Designing an antibody Fv against Aste57867_24379

The surface covered by this antibody ran from a helix into a long stretch of loop, mixing exposed hydrophobic side chains with charged ones. It belonged to the Aste57867_24379 protein of Aphanomyces stellatus. Every structure and binding effect here came from computer prediction, and none was measured.

Target sequence: MEPMREYTVEDLLEAVKAGRVDNMQAIFDEGHADVNAEGKIMNDNGHEDSRTALAYACELGRNDAVTFLLSRDNIQVDFKCGKVR

Starting Fv: VH: EVQLQESGPSLVKPSQTLSLTCSVTGDVDDDDDWSWIRKFPGNKLEYMGYIESDGDTYYHPSLKSRISITRDTSKNQYYLQLNSVTTEDTATYYCASFDGDVWGAGTTVTVSS VL: DIVLTQSPATLSVTPGDSVSLSCRASQSVQLLLHWYQQKSHESPRLLIKYVKFSLSGIPSRFSGSGSGTDFTLSINSVETEDFGMYFCQQVYSLPFTFGGGTKLEIK

HC and LC mark the binder's heavy and light chains, each numbered sequentially rather than by an antibody scheme; unprefixed residues are the target's. Initially, the LC lay across Asn63 to Leu70 on the helix and reached Val77, while the HC met Gly82 and Lys83. Each candidate was built on the best design so far, the parent.

1. Introduced into the starting design, HC p.Asp33Ala, HC p.Phe98Leu and LC p.Tyr50Phe produced a predicted gain in binding. The HC gave up a salt bridge to Lys83, and its new leucine kept only Gly82. In CDR-L2, LC Phe50 retained Leu70 and exchanged Cys81 for Cys58. Shedding a hydroxyl may have suited this nonpolar patch, though no replacement was tested alone. All three were carried forward.

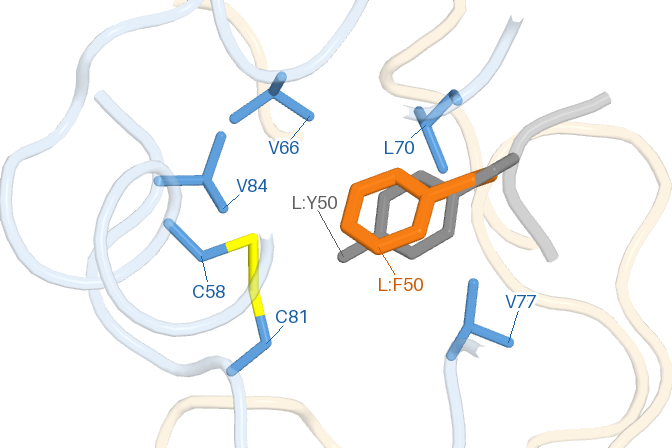
LC p.Tyr50Phe near Cys58, Leu70 and Cys81, with the old side chain gray, the new one orange and target residues blue. The close-ups each come from a single predicted structure, whose polar contacts are dashed; some don't hold up in repeat predictions, and the text doesn't count them.

2. With HC p.Asp99His and LC p.Leu31Tyr, predicted binding went sharply down against the parent. HC Asp99 had rested against Cys81, and LC Leu31 against Thr67 and Leu70. The candidate could not be placed reliably, so crowding by either ring was only a guess. The parent stayed.

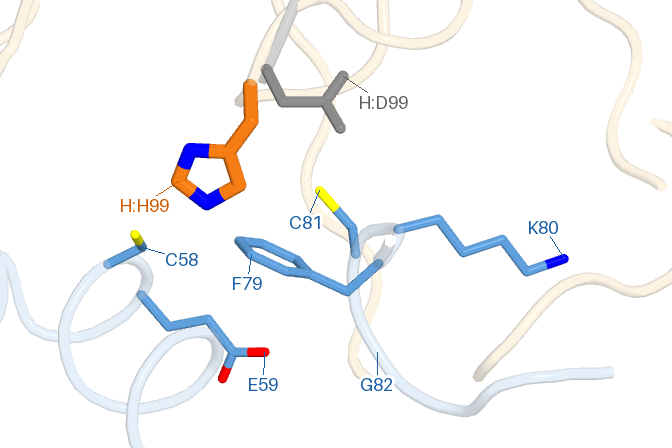
HC p.Asp99His near Lys80, Cys81 and Gly82.

3. Once HC p.Ser53His was made, the binder was expected to grip about as tightly as the parent. The CDR-H2 serine had only grazed Asp44 and Asn45, and histidine found no lasting partner, suggesting a peripheral position. LC contacts with Cys58 and the Val77 backbone also lapsed. Histidine was not adopted.

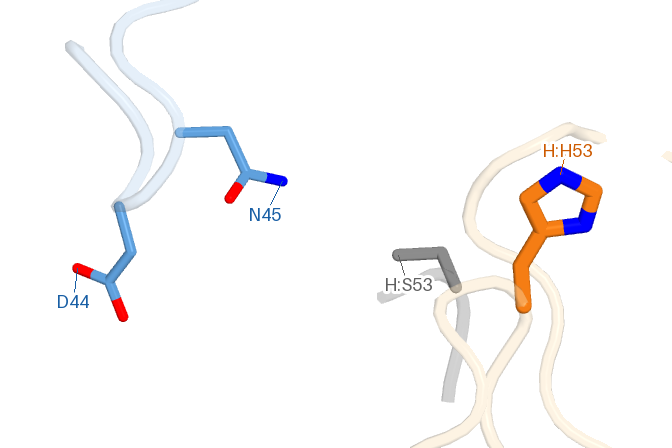
HC p.Ser53His beside Asp44 and Asn45.

4. The candidate with HC p.Asp27Glu, HC p.Leu98Glu and LC p.Val91Trp showed essentially unchanged predicted binding. HC position 27 remained unengaged, and HC Glu98 lay against Lys83 instead of Gly82, but formed no salt bridge. LC Trp91 lost the valine's faint touch on Val84, so its bulk apparently bought nothing. None was kept.

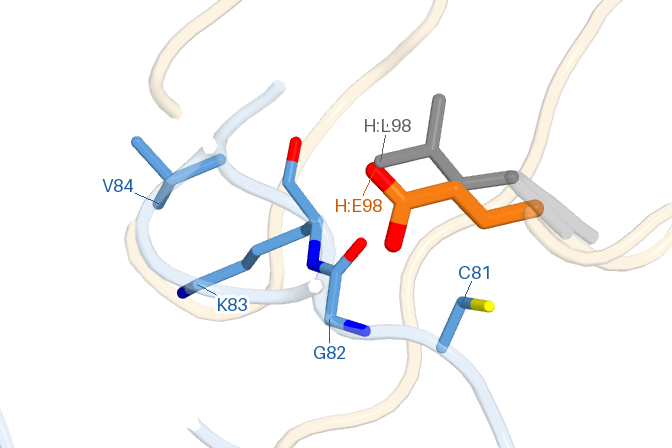
HC p.Leu98Glu near Gly82 and Lys83.

5. Introduced into the parent, LC p.Phe53Val produced a predicted loss in binding. The CDR-L2 ring had spanned Leu70, Ile75 and Val77, whereas valine reached only Val77. A short, branched side chain seemed a poor substitute for a flat ring here, and the parent was retained.

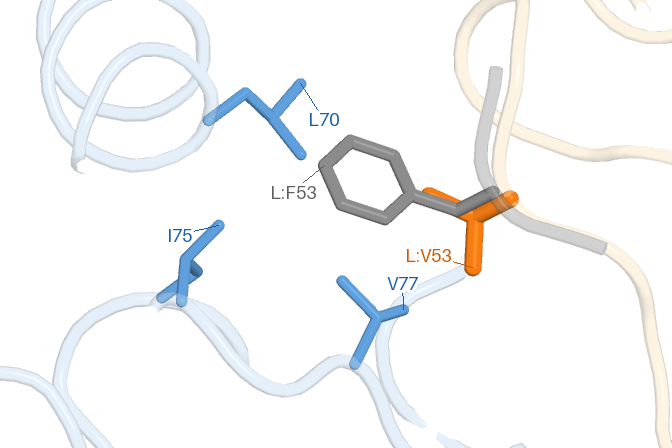
LC p.Phe53Val facing Leu70, Ile75 and Val77.

6. HC p.Asp29Asn and HC p.Asp101Trp sent modelled binding up against the parent. Neither aspartate had held a stable contact. HC Asn29 now brushed Asp49, HC Trp101 skimmed Asp78, Phe79 and Lys80, and HC Asp99 gained Val84, although LC Lys49 left Val77. Removing negative charge near acidic residues may have helped, as may the broad indole ring. This became the parent.

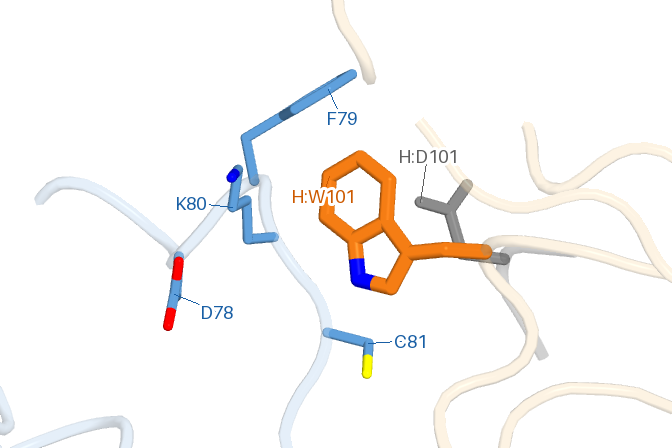
HC p.Asp101Trp alongside Asp78, Phe79 and Lys80.

7. Once HC p.Leu98Phe and HC p.Trp101Asp restored the original residues, the predicted grip was looser than the parent's. HC position 98 moved from Lys83 to Val84, and HC Asp101 lost the tryptophan's light contacts. The whole binder shifted, giving up contacts with Asn45, Cys58 and Arg85. Either reversal could have been responsible, and both were discarded.

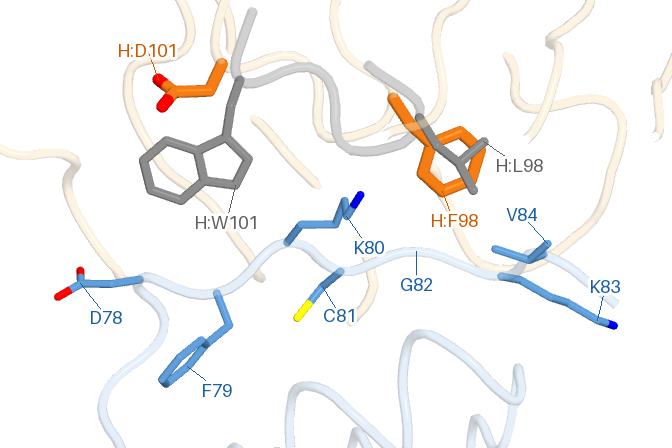
HC p.Leu98Phe and HC p.Trp101Asp along the loop from Asp78 to Val84.

8. The HC p.Asp99Gly candidate showed improved predicted binding. The CDR-H3 aspartate had touched Cys81 and Val84 and hydrogen-bonded to the Gly82 backbone. Glycine instead made a backbone-to-backbone hydrogen bond with Val84, while HC Glu52 settled against Lys83. Removing the side chain probably let the main chains approach each other. Glycine was carried forward.

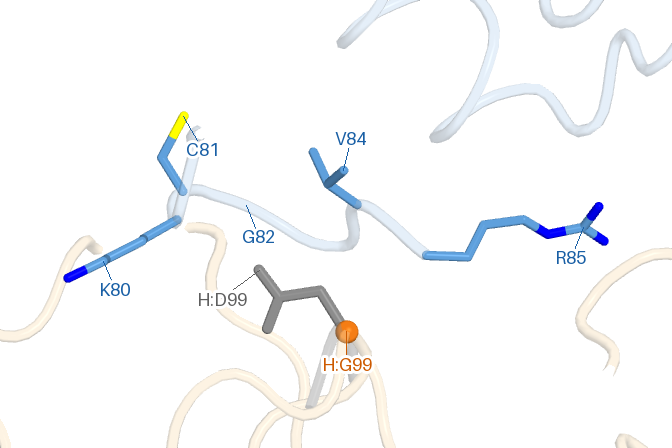
HC p.Asp99Gly near Cys81, Gly82 and Val84.

9. Introduced together, HC p.Asn29Asp, LC p.Gln30Asn and LC p.Leu31Phe produced a large predicted loss. HC Asn29 had lightly touched Lys80 through Gly82. In CDR-L1, LC Gln30 had hydrogen-bonded to Asp64 and Thr67, beside LC Leu31 on the helix. No dependable complex emerged, leaving a shortened amide and an oversized ring as suspects only. The parent stood.

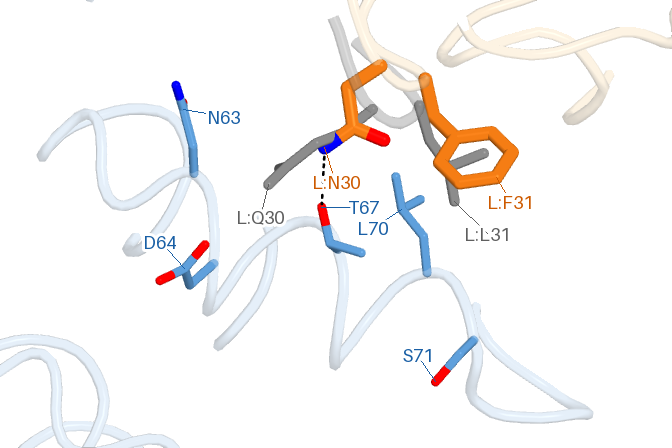
LC p.Gln30Asn and LC p.Leu31Phe beside Asp64, Thr67 and Leu70.

10. With LC p.Leu32Tyr, LC p.Phe53Tyr and LC p.Tyr92Phe, computed binding went far down. LC Tyr53 kept the ring's contacts and added a hydrogen bond to the Leu70 backbone. However, LC Tyr32 only grazed Asn63 and Val66, where leucine had fitted snugly, LC Phe92 lost the backbone hydrogen bond to Asn63, and LC Gln30 let go of Asp64. The hold on the helix seemed disrupted, and nothing was kept.

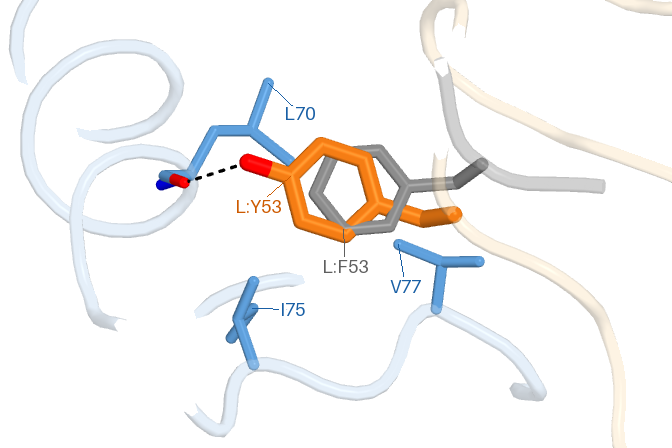
LC p.Phe53Tyr against Leu70, Ile75 and Val77.

11. Once HC p.Asp32Gly, HC p.Asp54Gly and LC p.Tyr92Phe were made, the modelled grip about matched the parent's. The HC lost a hydrogen bond to the Gly82 backbone but escaped a like-charge encounter with Asp44, effects that may have cancelled. LC Phe92 preserved both the packing and the backbone bond with Asn63, casting suspicion for the previous loss on LC Tyr32. The parent remained.

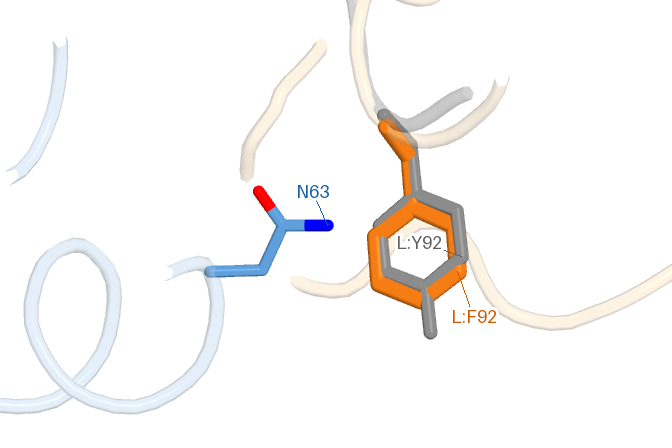
LC p.Tyr92Phe beside Asn63.

12. The candidate with HC p.Glu52His, HC p.Leu98Arg and LC p.Ser56Val showed reduced predicted binding. HC His52 avoided repulsion from Asp44 but surrendered the salt bridge to Lys83, which HC Asp56 took up. HC Arg98 left Lys83 for Lys80 and Val84, perhaps an awkward move for a positive charge. LC Val56 lost a faint contact with Asp78. All three were set aside.

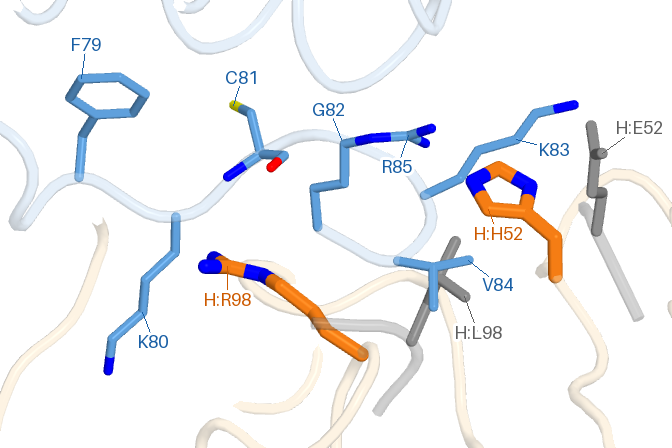
HC p.Leu98Arg and HC p.Glu52His near Lys80, Lys83 and Val84.

13. Introduced into the parent, LC p.Gln30His and LC p.Phe96Tyr produced a steep predicted loss. Histidine forfeited the hydrogen bonds to Asp64 and Thr67, and LC Leu31 slipped off Thr67. LC Tyr96 traded packing against Arg85 for a hydrogen bond, while LC Val91 lost its backbone bond there. Glutamine's flexible amide was plausibly hard to replace. Neither replacement was kept.

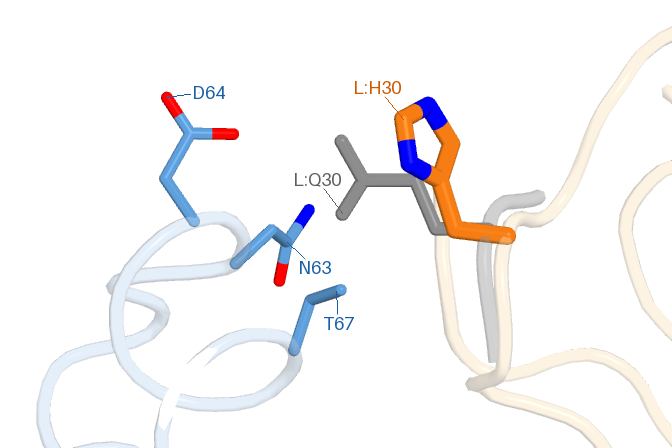
LC p.Gln30His facing Asp64 and Thr67.

14. LC p.Phe53His and LC p.Leu55Ala moved predicted binding up against the parent. Histidine kept only Val77, just as valine had, and LC position 55 had no stable contact before or after, so local contacts did not explain the gain. Elsewhere, HC Asp27 formed a salt bridge with Lys80, HC Asp30 met Asn45 and HC Asp31 met Lys83, though some other HC contacts lapsed. The binder may have resettled slightly. Both were carried forward.

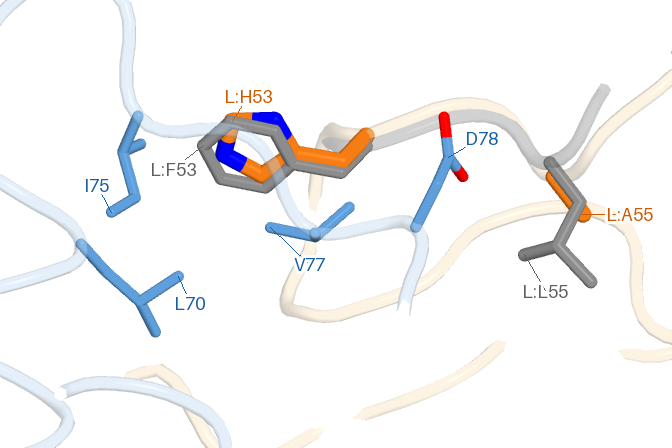
LC p.Phe53His and LC p.Leu55Ala near Leu70, Val77 and Asp78.

15. Once HC p.Asp32Asn, HC p.Tyr50Leu and LC p.Leu31Phe were made, the expected grip was far looser than the parent's. The original residues had contacted, respectively, Gly82, Arg85 (lightly), and Thr67 with Leu70. As with every candidate carrying a ring at LC position 31, no trustworthy placement was found, although that replacement was never isolated. The parent stayed.

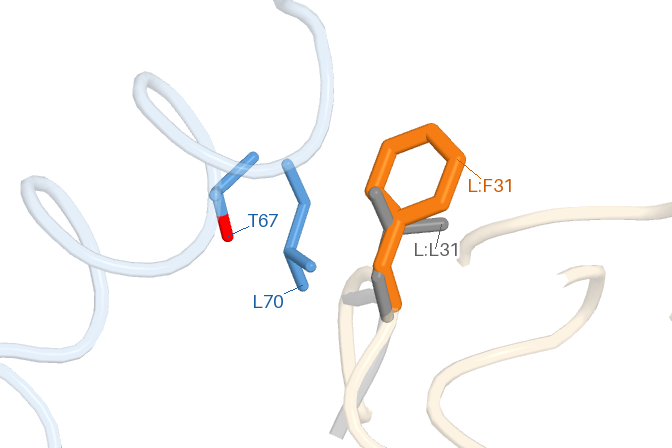
LC p.Leu31Phe beside Thr67 and Leu70.

The best design was therefore candidate 14, with a confidently modelled interface and far better predicted binding than the start.

Final Fv: VH: EVQLQESGPSLVKPSQTLSLTCSVTGDVNDDDAWSWIRKFPGNKLEYMGYIESDGDTYYHPSLKSRISITRDTSKNQYYLQLNSVTTEDTATYYCASLGGWVWGAGTTVTVSS VL: DIVLTQSPATLSVTPGDSVSLSCRASQSVQLLLHWYQQKSHESPRLLIKFVKHSASGIPSRFSGSGSGTDFTLSINSVETEDFGMYFCQQVYSLPFTFGGGTKLEIK

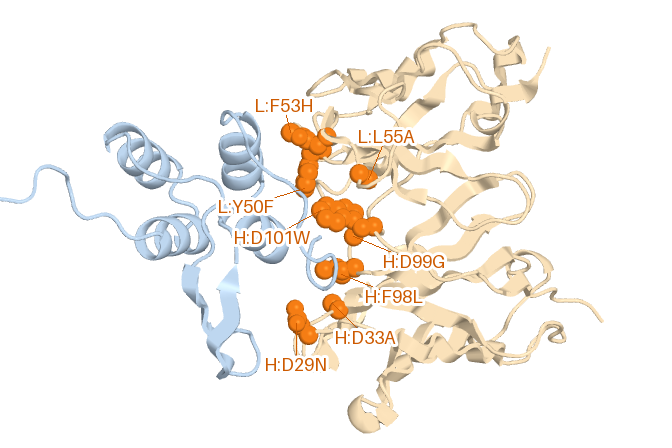
The final complex, with the target pale blue, the binder pale orange and side chains that differ from the start as orange spheres.

On the helix, the predictions favored the amide of LC Gln30 for Asp64 and Thr67, leucines at LC positions 31 and 32, and a backbone bond from LC position 92 to Asn63. The hydrophobic patch took LC Phe50 against Cys58, Leu70, Val77 and Phe79, with LC His53, accompanied by LC Ala55, beside Val77.

Along the loop, they favored HC Gly99 for backbone pairing with Val84, the clearest isolated gain. They also favored a broad ring, HC Trp101, over Phe79, Cys81 and Val84, with HC Leu98 and LC Phe96 against Arg85, and acidic HC Asp27 and HC Glu52 opposite Lys80 and Lys83. They argued against valine at LC position 53 and, from combined replacements only, against aromatics at LC positions 31 and 32, replacing LC Gln30, and arginine at HC position 98.